Client: The target is the bacterial UPF0178 protein BW247_00350.

Target sequence: MRIWVDADACPAPIKEILFRAAARTGVAVTLVANHPMRVPPAADVTLLQVAQGFDVADHEIVARLEPGDLVVTADIPLAAEVLDKGGLALNPRGERYAPDTIRARLGMRDFMETLRASGIHTGGPATMSASDRQAFANQLDRILTAHARGAG

Starting minibinder: SEAEKRRLIARLKKIMRGQARLMREVEPPLREANRVAAKAENALEHADFAGLTIAQLKRLVRSGDRALKALRELQDAQWRAMGIDPPPQ

In silico complex, binder last:
């Protein structure tokens, strides 16, 4: 298992959780971004810098993804592609995406965007809370623990 | 016309209430689903739908119907997997 991170949209506290998990477990974490960013000087954490452009990072993640890899993203269309390729998808707020629910999630995301495009205020993104960080850490730990048992 | 606009607004509000209810029922352990349901409920209460054009309302109804249908299909599939017949509309 490798962990791919859509780093341009990933909050700093979530990146820190991922870095600590990589150090604890040795699982490879690759941050994919369209600009330089600082990563810990560790063999298990890598920055993959891609060209700027619409969906370039998403396409690169999907192209390199292998079944059983984990992708950390808030982008529901990317999560759907990851699930189609046999990967796992985890939202930075601690939600694990599932194949049986992702179509309904896409439908609702498209409707909410249509509301916003019509000028209707739907509220901004919620501030990332300590509860969100804990939920993410718990789900990540479950995924990594299940992988270690299955691999081993 | 004004009568067509009022009908579209009423239909859109019904769609959004259904979406919010189903989001909580089919995915109750997911915090993000509850947040999306809450955002839809807030828009229901506060948005000025009368300020939209008929073209905007038709687009919203069409997109909203697609999302609502996907949620109903998910709920029906979950009930069938548990051996429960879906309730009538």
């Amino acid at each position: 298992m490798r962990i791919w991170v859509d780093a341009d949209a990933c909050p700093a506290p979530i990146k820190e959780i991922l870095f600590r998990a990589a150090a604890r477990t040795g699982v490879a974490v690759t941050l994919v971004a369209n600009h330089p960013m600082r990563v810990p000087p560790a063999a298990d954490v890598t920055l993959l810098q891609v060209a700027q452009g619409f969906d370039v990072a998403d396409h690169e993640i999907v192209a390199r993804l292998e079944p059983g890899d984990l992708v950390v993203t808030a982008d529901i269309p990317l999560a759907a592609e990851v699930l189609d390729k046999g990967g796992l998808a985890l939202n930075p707020r601690g939600e694990r995406y599932a194949p049986d629910t992702i179509r309904a999630r896409l439908g609702m995301r498209d409707f909410m965007e249509t509301l916003r495009a019509s000028g209707i205020h739907t509220g901004g993104p919620a501030t990332m809370s300590a509860s969100d960080r804990q939920a993410f850490a718990n789900q990540l730990d479950r995924i990594l623990t299940a992988h270690a048992r299955g691999a081993g | 016309s004004e009568a067509e606009k009022r009908r579209l607004i009423a239909r859109l509000k019904k769609i959004m209430r259904g979406q919010a209810r189903l989001m909580r029922e089919v995915e109750p352990p997911l915090r993000e689903a509850n947040r999306v349901a809450a955002k839809a409920e807030n828009a229901l209460e506060h948005a000025d739908f009368a300020g939209l054009t008929i073209a905007q309302l038709k687009r919203l109804v069409r997109s909203g119907d697609r999302a609502l249908k996907a949620l109903r299909e998910l709920q029906d599939a979950q009930w069938r997997a548990m051996g429960i017949d879906p309730p009538p509309q």

Consultant: Every structure and change in binding discussed here is a computed prediction, not a measurement.

Client: What does R35H/K39G do in the binder's second helix?

Consultant: It is predicted to be neutral, so the starting design remains the template. R35 forms a salt bridge with target D132 but sits near the positive R93. H35 trades both for contact with target A126, so attraction and repulsion may cancel. K39 only grazes the target, leaving glycine little to lose.

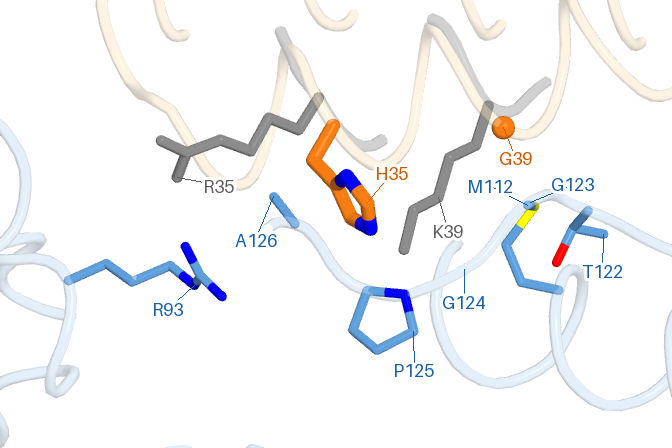
R35H/K39G near target R93, T122 and A126, with old side chains gray, new ones orange and target residues blue. The close-ups each come from a single predicted structure, whose polar contacts are dashed; some don't hold up in repeat predictions, and the text doesn't count them.

Client: And E27M/K39Q/S63T?

Consultant: This mutant is a better predicted binder and becomes the template. In a binder loop, E27 hardly reaches target T101, whereas M27 lies against T101, A104 and R105. Q39 settles against target M112 and T122, and T63, in the third helix, stays on target F111. Closer packing plausibly helps, though no edit can take sole credit.

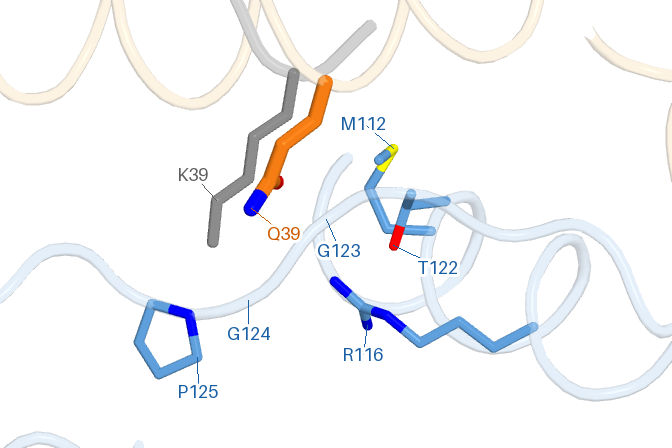
K39Q beside target M112, R116 and T122.

Client: How about P29Y/R35N/F49W?

Consultant: That is a large predicted loss. Loop residue Y29 reaches target T101, A104 and R105, but N35 loses the bridge to D132, and W49, in another loop, leaves target I120. The binder shifts, and its first helix loses contacts with target M108 and F111, which probably outweighs the new packing.

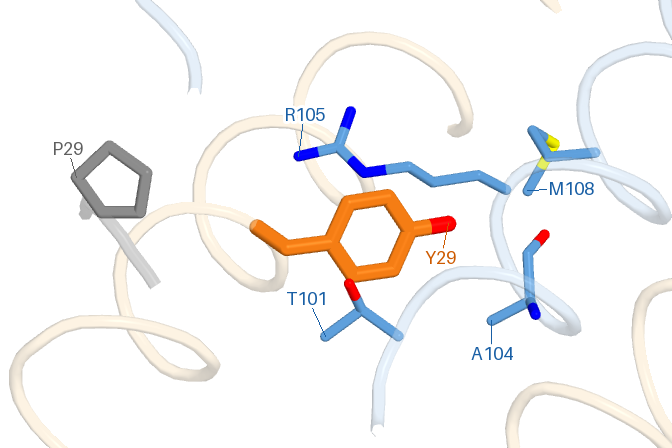
P29Y near target T101, A104 and R105, with the old binder laid onto the new pose.

Client: What happens with P29D/N34H?

Consultant: The calculation favors it, making it the new template. D29 touches target E95 less than proline does, and binder position 34 has no stable contact either way, so their own contacts don't explain the result. The loop may rearrange: some neighboring contacts go, but binder L30 now meets target E95 and R105, and binder R31 gains a backbone hydrogen bond to E95.

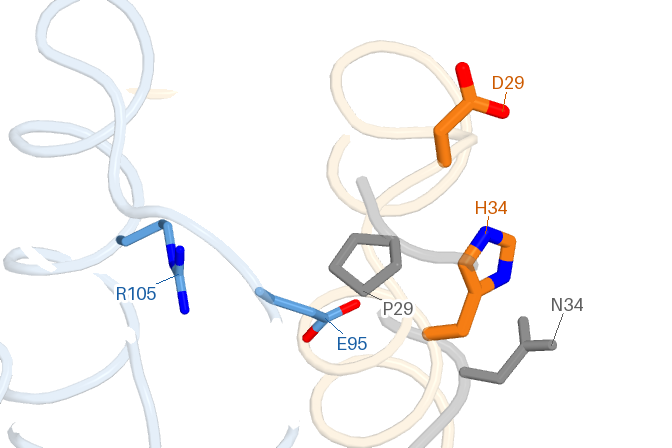
P29D/N34H with target E95 and R105.

Client: What about M23W/Q39Y?

Consultant: It ranks far lower. In the first helix, W23 keeps methionine's contact with target M108 and adds R105. However, Y39 loses the hydrogen bond that the template's Q39 makes to target R116, and binder L30 and R31 lose contacts with E95. The rings may be too bulky here.

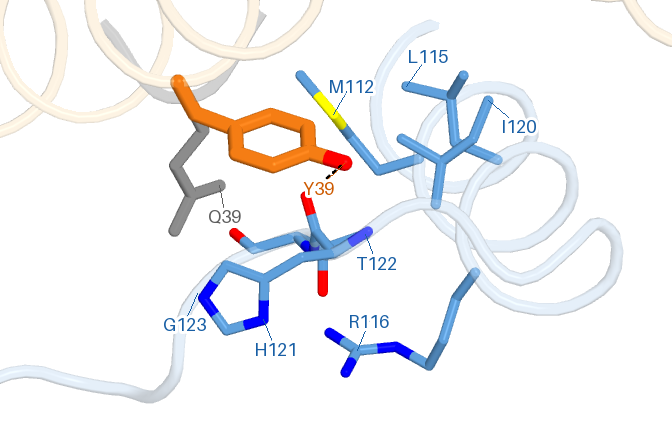
Q39Y beside target M112, R116 and T122.

Client: And M16Q/L30P/Q39K?

Consultant: This is a poorer predicted binder. Polar Q16 in the first helix gives up methionine's contact with target F111, and P30 leaves target E95 and R105. K39 hydrogen-bonds to the backbone of target G124 instead of to R116. Any of these could contribute.

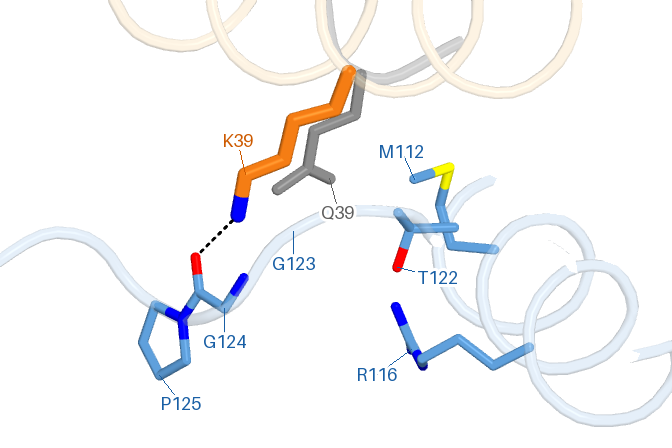
Q39K near target R116, T122 and G124.

Client: How does M27I/R31S/T63S fare?

Consultant: It is strongly disfavored by the calculation. S31 still hydrogen-bonds to target E95, but a short, neutral side chain cannot replace arginine's salt bridges to E95 and D132. Branched I27 loses target T101 and only brushes R105, while S63 retains F111. The lost contacts point toward binder positions 27 and 31.

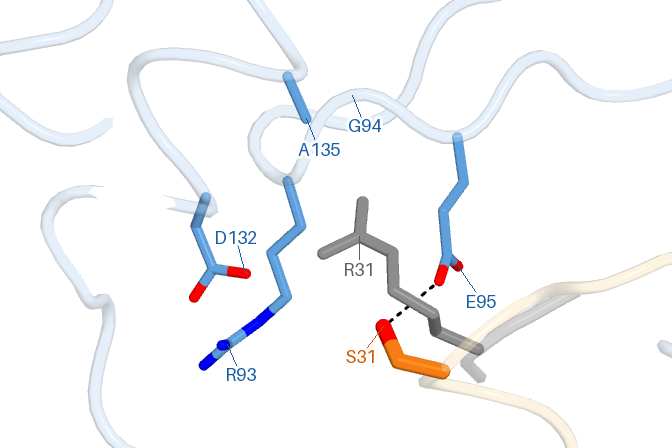
R31S with target R93, E95 and D132.

Client: What does M16E/L52A do?

Consultant: It is predicted to be deleterious. E16 leaves target F111, probably because a charge suits an aromatic face poorly. Shortening the binder's loop residue L52 also removes its contact with target S118.

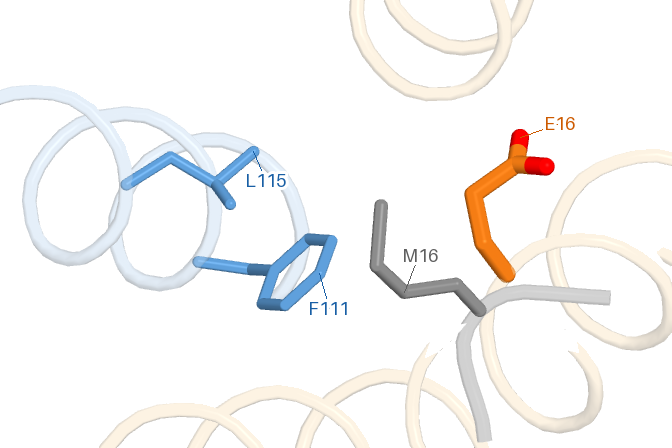
M16E beside target F111 and L115.

Client: And L30F/R31T/E32R?

Consultant: This mutant is a much poorer predicted binder. Where the loop enters the second helix, neither F30 nor T31 holds a lasting contact. R32 removes a repulsion with target E95 but sacrifices E32's salt bridge to target R105. Much of the local charge network disappears, a likely cause.

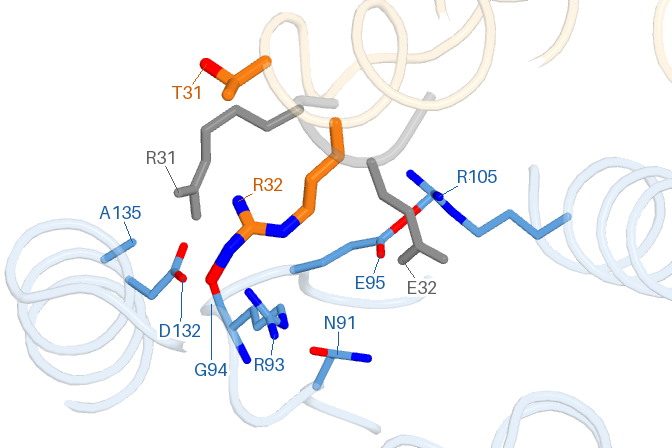
R31T/E32R near target E95, R105 and D132.

Client: What about M16I/M27D?

Consultant: The predicted loss is large. I16 keeps contact with target F111, while D27 exchanges methionine's packing against target T101 and R105 for a salt bridge to R105. Binder V36 and L52 lose contacts too. Charge pairing may be a poor substitute for packing here, though I16 could share the blame.

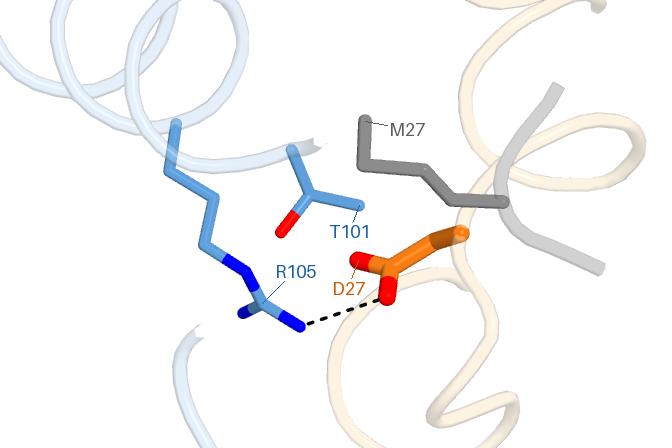
M27D beside target T101 and R105.

Client: How about D29I/L52V?

Consultant: It ranks far below the template. Both edits put branched, nonpolar residues in binder loops, where D29 skims target E95 and L52 rests against target S118. The mutant cannot be placed reliably on the target, so contacts offer no explanation.

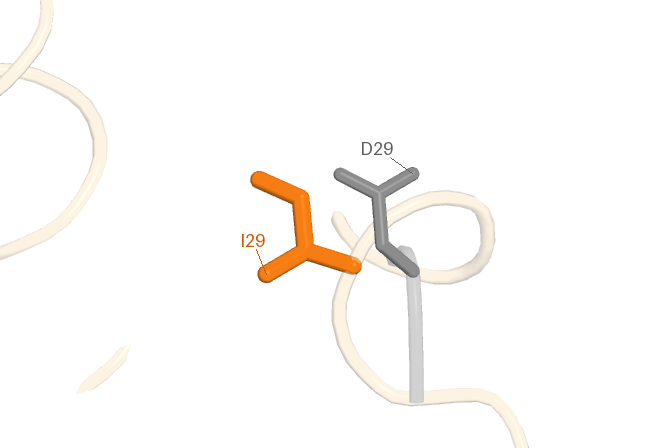
D29I, with no target residue close enough to draw.

Client: And T63G/A70K/E73H, in the third helix?

Consultant: Predicted binding is essentially unchanged, and the template stays. G63 keeps little contact with target F111, K70 meets target A104 as alanine does, and H73 loses the salt bridge to target R103. This suggests that neither the threonine nor that bridge is essential, unless the edits offset one another.

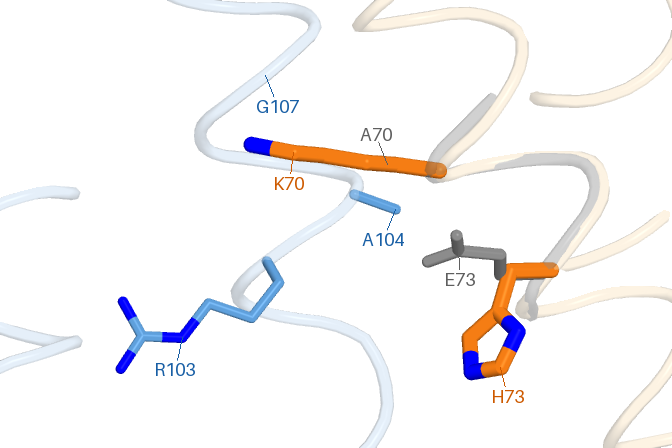
A70K/E73H near target R103, A104 and G107.

Client: What happens with Q39K/T63S?

Consultant: Restoring these starting residues is predicted to be strongly deleterious. S63 keeps target F111 and adds a hydrogen bond to T114. K39 again trades target R116 for G124, and binder R31 loses its salt bridge to E95. Since the G63 mutant is tolerated, lysine is the likelier cause, though it is not isolated.

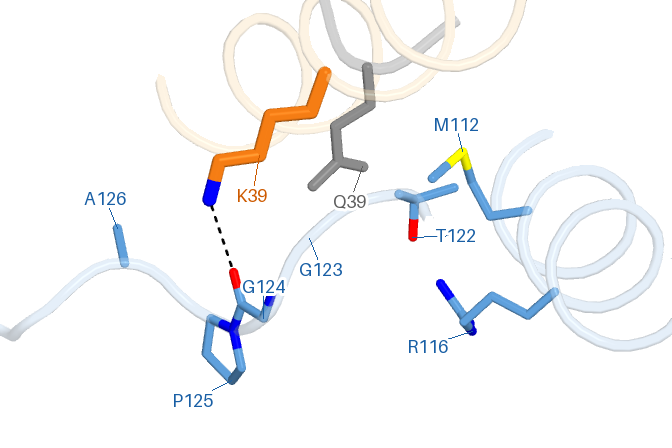
Q39K with target M112, R116 and G124.

Client: What about M23L/L30H/V36M?

Consultant: The calculation heavily disfavors it. L23 stays against target M108, and M36, in the second helix, contacts M108 in place of valine's M112. H30 only grazes target E95 and R105, so leucine may fit their side-chain stems better than a polar ring does.

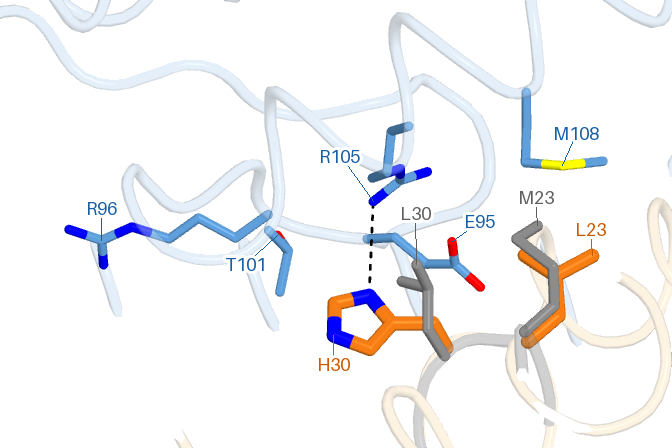
M23L/L30H near target E95, R105 and M108.

Client: And Q39I/L60S/T63Y?

Consultant: That gives a predicted loss. I39 lies against target M112 and T122, but its side chain cannot hydrogen-bond to R116. In the third helix, S60 replaces leucine's packing against target F111, T114 and L115 with a hydrogen bond to T114. Y63 spreads across target D110, F111 and T114, apparently without compensating.

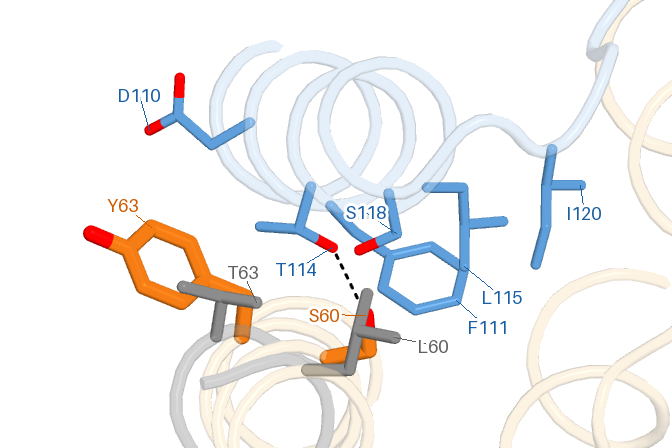
L60S/T63Y beside target D110, F111, T114 and L115.

Client: Which design is best overall?

Consultant: The template carrying E27M/P29D/N34H/K39Q/S63T. It is a far better predicted binder than the start, with a confidently modelled interface.

Final sequence: SEAEKRRLIARLKKIMRGQARLMREVMPDLREAHRVAAQAENALEHADFAGLTIAQLKRLVRTGDRALKALRELQDAQWRAMGIDPPPQ

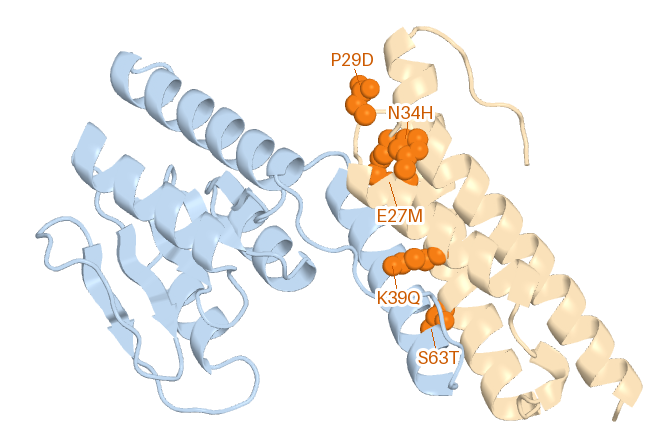
The final complex, with the target pale blue, the binder pale orange and side chains that differ from the start as orange spheres.

Client: So what does this target want from a binder?

Consultant: The predictions favor largely nonpolar cover for the target helix bearing M108, F111 and L115, supplied by binder L12, M16, M23, L60, A67 and L71. Binder F49 and L52 extend it to target I120 and S118.

They also favor flexible methionine at binder position 27 and leucine at 30, lying along target R105, next to a charge network in which binder R31 bridges target E95 and D132 and binder E32 pairs with R105. At binder position 39 they favor neutral glutamine, which can accept a hydrogen bond from target R116. The binder's D29/H34 pair seems to help indirectly, while positions 35, 63, 70 and 73 look more tolerant.

Because the edits come in groups, each preference is an inference. With that caution, the predictions argue against polar residues at binder positions 16 and 60, rings at 30, a shortened side chain at 31, lysine or tyrosine at 39, and giving up broad packing for a lone polar contact.